Editing a minibinder against a Rikenellaceae protein

Our target is the fumarylacetoacetase-like C-terminal domain-containing protein from Rikenellaceae.

Here is its sequence: MNILVSPLTGGSFYFRSDSTLIRALTDFYKPDYVESISAVPVICFRSERSGKSVLEQFARRYLGPFSCGIILKAVLRGDSVKEADRIFVQNALDYSTVIPYDLIPLDRLPDSISASRPFVIKINGLERCRIEQHPGIQELSRRFADISRYCSVRTGDMLAFELAPEVPVGREEHLTATFGTGGSISIIVR

And here is the starting minibinder: GKPPTEAEKEFLEALIDYLMDEIDRLDAEKAEAKRAEDYRRADELNAQINVLLDLAARAYQRLAQ

Here is the predicted structure of the unmutated complex.
Amino acid sequence: MNILVSPLTGGSFYFRSDSTLIRALTDFYKPDYVESISAVPVICFRSERSGKSVLEQFARRYLGPFSCGIILKAVLRGDSVKEADRIFVQNALDYSTVIPYDLIPLDRLPDSISASRPFVIKINGLERCRIEQHPGIQELSRRFADISRYCSVRTGDMLAFELAPEVPVGREEHLTATFGTGGSISIIVR
Amino acid sequence: GKPPTEAEKEFLEALIDYLMDEIDRLDAEKAEAKRAEDYRRADELNAQINVLLDLAARAYQRLAQ
């Protein structure tokens, strides 16, 4: 299973393998080669079809059941990893892709994140991120079509869409994320 | 190249629908072969899926002209 990540505007596409995936995490242990950690809110869809170079108008057919989640991004210490290996190392950390197992049927997507049911990230109880709407189906379709130009999507793959800028999480800080769709994640960075 | 005619668009869309259905069927057979640990069969099915994905990609490209 591949996890394909569609960035916010101006960002780069990236992969996560299922070795990075965890459905619930309580403690994230920062490896010694990692300088700092940040959290990115995502909405994630399981693809129930295989596709390649898919036009936007056909992309909806590839979006299956979904969940909100968190991707942990690492900044590596400057001298700890060869330059050629940095992108690989940044995307290989165990437990850095946090997506609950309980996926929600696609027909529940409209208003699943809203002003009354926001996706909120708090650090030590203080709100640092609030998302009051999910991307519309046309935006999701366009972003899927874009990544499918460069990589096949296979049945069972995860398609993660970044929703907002990353939130720094310091050592010994407590991240809580409450999804608009229901459910939550609680992580202490150690 | 020239944009596709309306008749050609209808054909390409039907072809894409057919290819997607065939790919779905082959994906199910591949998953079954992998569960049975028949990895040679799974590889053969994956090669067939790759051919159909390439054909669908060409149909998408033509449709977008």

Every structure and binding effect you will meet is computed, not measured.

We begin with p.Ile16Met, in the binder's first helix, where isoleucine rests against the target's Phe58. Relative to the starting design, our incumbent, predicted affinity is lowered. The variant cannot be placed on the target with confidence, so we can only suppose that flexible methionine suits the aromatic ring less well than branched isoleucine.

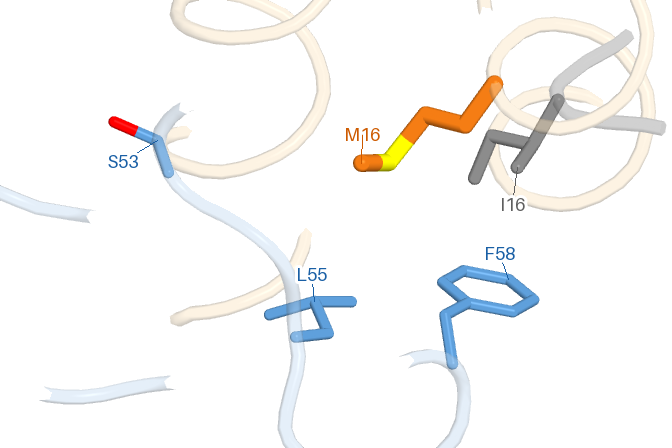
Here is p.Ile16Met near target Ser53, Leu55 and Phe58, with the old side chain gray, the new one orange and target residues blue. These views use one predicted model apiece and draw its polar contacts as dashes; the discussion ignores those that don't recur across predictions.

Next we pair p.Ile23Leu with p.Leu53Tyr. The binder's Ile23, in the first helix, grazes target Ser50, while its Leu53, in the second, nestles against target Ser50, Gly51 and Arg154. Modelled with the target, this variant is seemingly a weaker binder. No reliable arrangement emerges. Tyrosine may be too bulky for those loops, but either edit could be responsible.

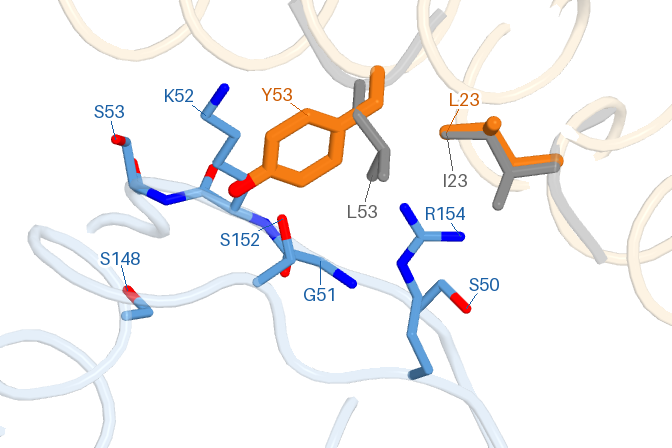
The edits p.Ile23Leu and p.Leu53Tyr are overlaid on the earlier pose, near target Ser50, Gly51, Lys52 and Arg154.

Now take p.Ile23His alone, at that same light contact with target Ser50. Once it is made, the binder is expected to grip more loosely than the incumbent. Again its placement is uncertain. Perhaps isoleucine helps hold the binder's helices together, a job that polar histidine would do poorly.

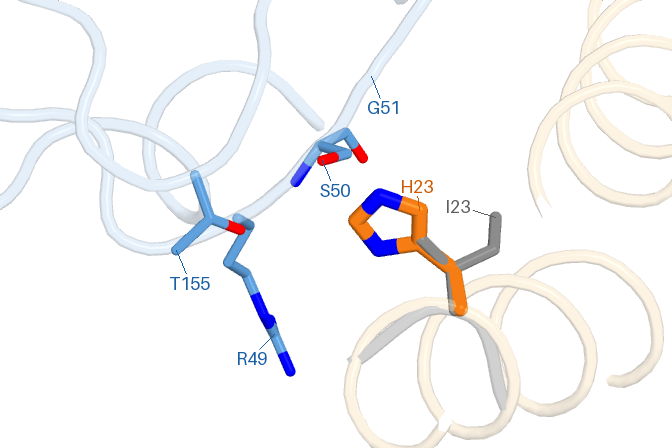
The edit p.Ile23His is overlaid on the earlier pose, beside target Arg49, Ser50, Gly51 and Thr155.

With p.Ala56Glu we change a second-helix alanine that has no consistent contact with the target. Following this edit, the target is predicted to be bound far better, and the variant becomes the incumbent. The glutamate forms a hydrogen bond with target Tyr62. Plausibly, its longer side chain brings an acceptor within reach of the tyrosine hydroxyl, which alanine's methyl group cannot engage.

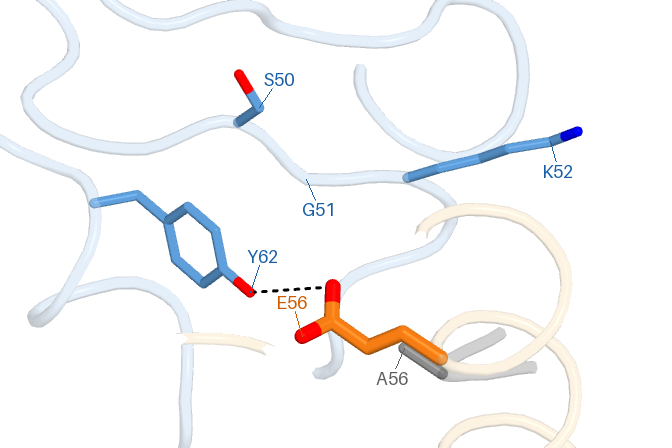
We see p.Ala56Glu with target Ser50, Gly51, Lys52 and Tyr62.

Consider p.Asp24Glu, in the first helix, where aspartate makes a salt bridge with target Arg49. Computed affinity falls below the incumbent's. The bridge survives, but binder Glu13 now meets target Phe58 and binder Ile16 loses it. Accommodating the extra methylene may shift the helix, so conserving charge need not conserve fit.

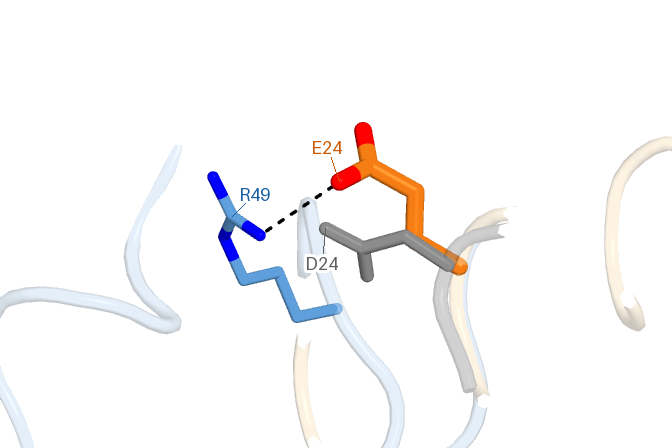
The edit p.Asp24Glu appears beside target Arg49.

The edit p.Asn46Asp replaces a second-helix asparagine that hydrogen-bonds to target Arg154. In the modelled complex, this variant seems no different as a binder, and we keep the incumbent. The hydrogen bond becomes a salt bridge, whose attraction may be offset by the cost of drawing charges out of water.

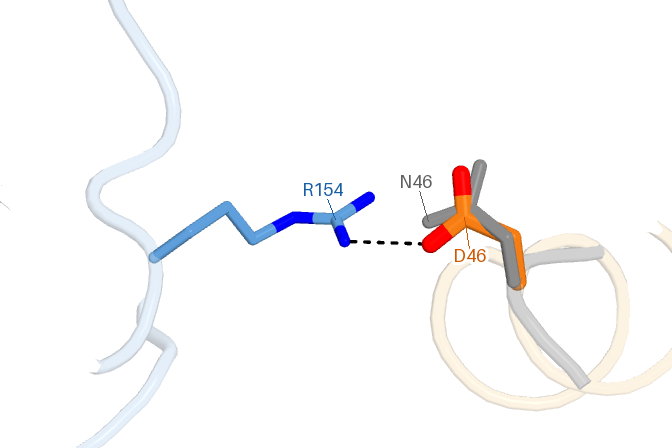
This view shows p.Asn46Asp and target Arg154.

We turn to p.Lys2Pro, in a loop at the binder's amino terminus with no lasting target contact. The binder is predicted to hold on about as tightly as the incumbent, which stays. Proline finds no partner either, so stiffening this end probably matters little to the interface.

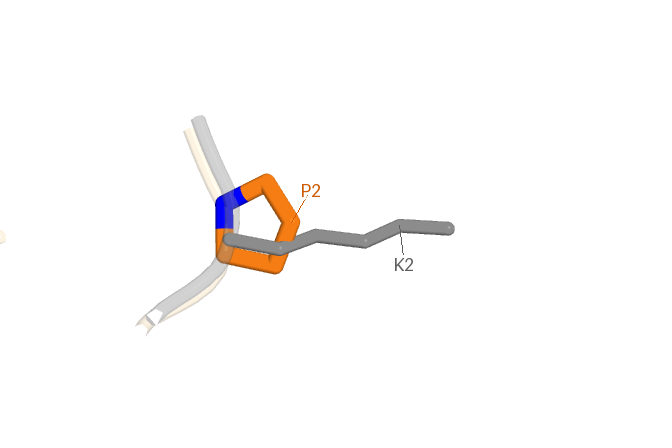
Here is p.Lys2Pro, with no target residue near enough to draw.

Now we combine p.Asp17Asn and p.Ala57Lys. The first-helix aspartate forms a salt bridge with target Arg61, and the second-helix alanine lies against target Lys52. Following these edits, the target is expected to be bound far worse than by the incumbent. Binder Asn17 makes only a hydrogen bond to that arginine, and binder Lys57 leans on target Ser53. Elsewhere, binder Asp54 loses its bridge to target Lys52, and binder Ala64 loses target Leu55. A long positive side chain near the target's lysine could crowd and repel it, though we cannot separate that from the lost charge at position 17.

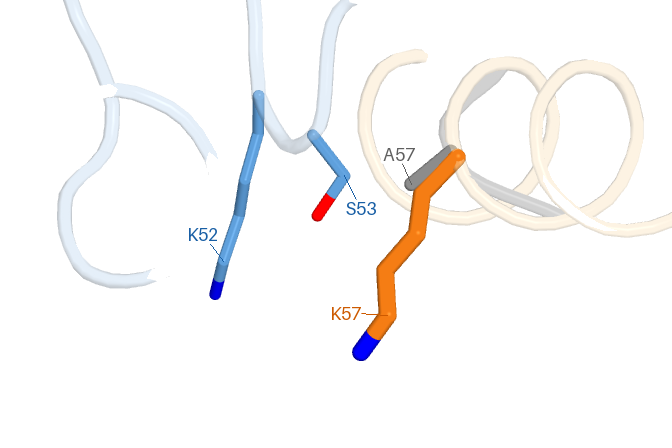
The edit p.Ala57Lys is drawn with target Lys52 and Ser53.

Consider p.Asp17Phe together with p.Glu37Arg. The aspartate, remember, pairs with target Arg61, while the glutamate sits in a binder loop without a regular target partner. Predicted affinity is raised, and both edits pass into the new incumbent. Binder Phe17 lies against target Phe58 and Arg61, whereas binder Arg37 stays unengaged. An aromatic ring can cover both another ring and an arginine's flat face, making phenylalanine the likelier contributor, although the loop's charge reversal may also count.

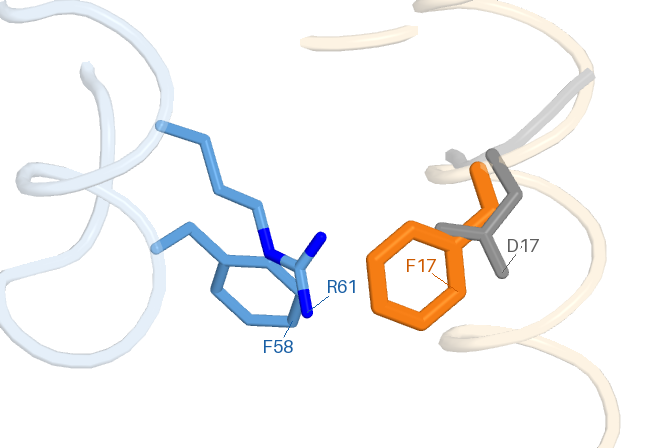
We see p.Asp17Phe beside target Phe58 and Arg61.

Next comes p.Phe17Asp with p.Leu55Val. The phenylalanine touches target Phe58 and Arg61, and the binder's own Leu55, in the second helix, has no persistent target contact. As modelled, this variant is seemingly weaker than the incumbent. Aspartate regains its bridge to target Arg61, and valine picks up no contact. That fits a preference for the ring, but the accompanying valine clouds the comparison.

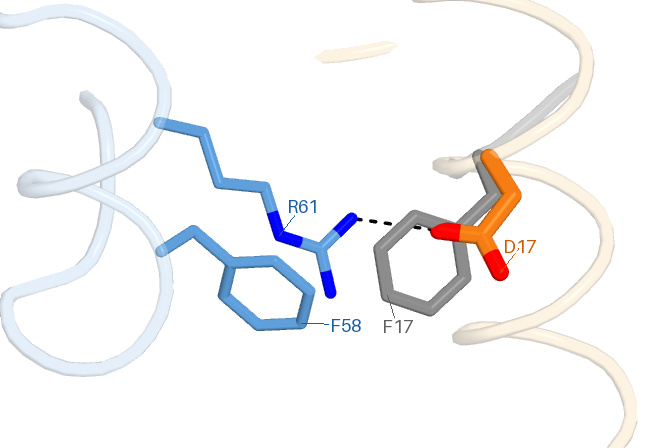
This view shows p.Phe17Asp with target Phe58 and Arg61.

What about p.Leu55Gln alone, at that same noncontacting binder position? Once it is made, the predicted grip is looser than the incumbent's. Glutamine does not engage the target either, so contacts offer no explanation. Leucine may support the binder's own fold, in which case valine could have carried a cost too.

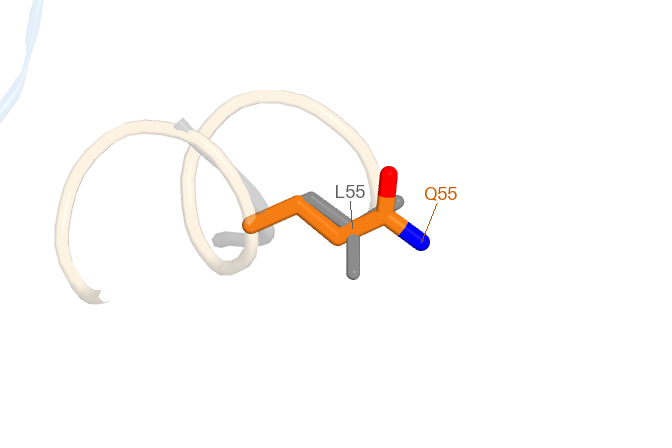
The binder edit p.Leu55Gln appears with no target residue close enough to show.

The edit p.Leu45Ile changes another second-helix leucine that lacks a stable target contact. Following it, the target is predicted to be bound about as well as by the incumbent, which we retain. Isoleucine also stays off the interface, and the site apparently tolerates this similar hydrophobic shape.

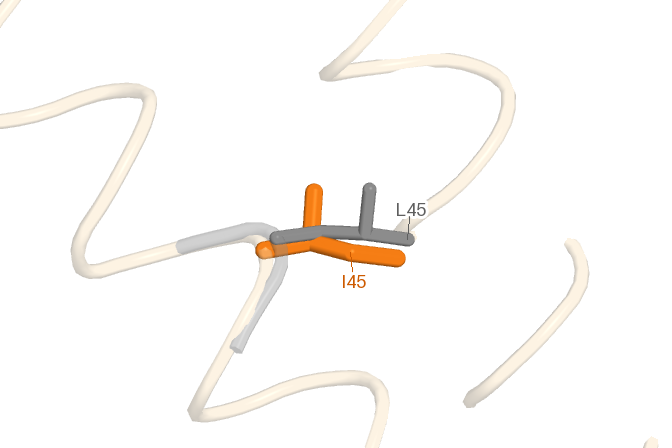
Here is p.Leu45Ile, too far from the target for any of its residues to be drawn.

Consider p.Asn46Asp again, now on the current incumbent, where asparagine still hydrogen-bonds to target Arg154. Computed affinity is essentially neither raised nor lowered, so asparagine stays. The salt bridge forms once more, suggesting that a neutral acceptor and a charged one serve about equally here.

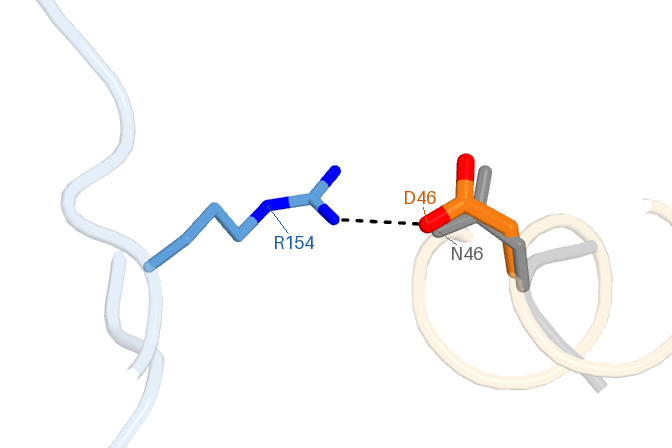
The edit p.Asn46Asp is shown next to target Arg154.

Now we join p.Ile49Glu and p.Leu53Ser in the second helix. The isoleucine just brushes target Arg154, and the leucine fits against target Ser50, Gly51 and Arg154. Modelled in complex, this variant seems a far weaker binder than the incumbent. Binder Glu49 gains a hydrogen bond to target Ser50 and a salt bridge to target Arg154, but binder Ser53 only skims target Lys52 and Arg154. Binder Ile23 settles onto target Ser50, while binder Asp24 loses its packing against target Arg49 and binder Asn46 its bond to target Arg154. The new polar contacts probably cannot replace leucine's close fit, though the glutamate itself may disturb its neighbours.

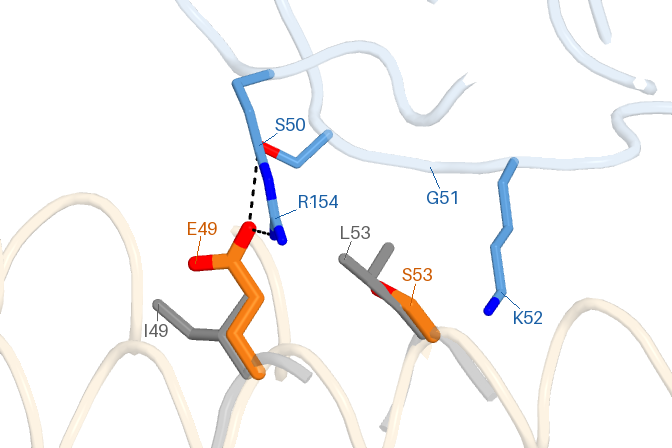
We see p.Ile49Glu and p.Leu53Ser with target Ser50, Gly51, Lys52 and Arg154.

Take p.Asp27Gln, in the first helix, where aspartate hydrogen-bonds to target Ser50 and Thr155. With this edit made, the binder is expected to hold the target more loosely than the incumbent does. Glutamine keeps only the bond to the serine. The short carboxylate seems better shaped to link the two target loops.

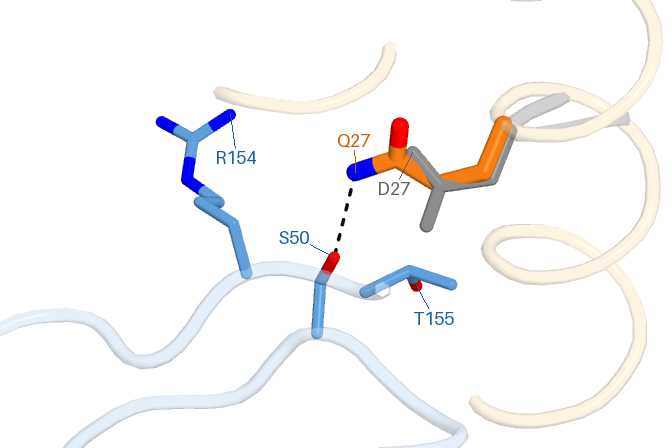
The edit p.Asp27Gln appears with target Ser50, Arg154 and Thr155.

The best design overall therefore carries p.Ala56Glu, p.Asp17Phe and p.Glu37Arg. It is predicted to bind far better than the start, through a confidently modelled interface.

Here is its sequence: GKPPTEAEKEFLEALIFYLMDEIDRLDAEKAEAKRARDYRRADELNAQINVLLDLEARAYQRLAQ

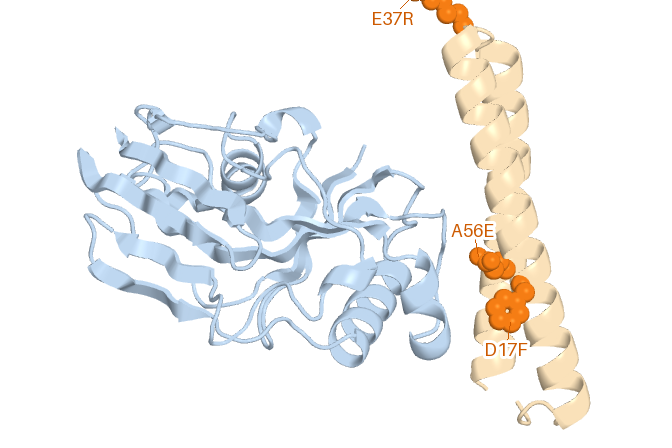
The whole final complex shows the target in pale blue and the binder in pale orange, with side chains that differ from the start as orange spheres.

So what does this target want? The predictions favor hydrophobic cover around its Val54, Leu55 and Phe58, supplied by the binder's Ile16, Phe17, Tyr60, Leu63 and Ala64. Binder Met20 lies against target Arg49, Arg61 and Tyr62, and binder Tyr60 hydrogen-bonds to that tyrosine. Glutamate at binder position 56 gives the clearest predicted gain, although its own bond to target Tyr62 is not among the final model's contacts, so the mechanism remains tentative.

Along the target's loops, the predictions favor short acids, with binder Asp24 facing target Arg49 and binder Asp27 linking target Ser50 and Thr155. The best design also keeps Leu53 against these loops, Asp54 and small Ala57 beside target Lys52, and Asn46 and Asn50 as hydrogen-bond partners for target Arg154.

They argue against lengthening the side chains at binder positions 24 and 27, and for keeping binder Ile16, Ile23 and Leu55, even though the latter two contribute little or no direct contact. On the less certain evidence of paired edits, they also disfavor tyrosine or serine at binder position 53 and lysine at 57. And in these models, an extra salt bridge to target Arg154 is no guarantee of a tighter grip.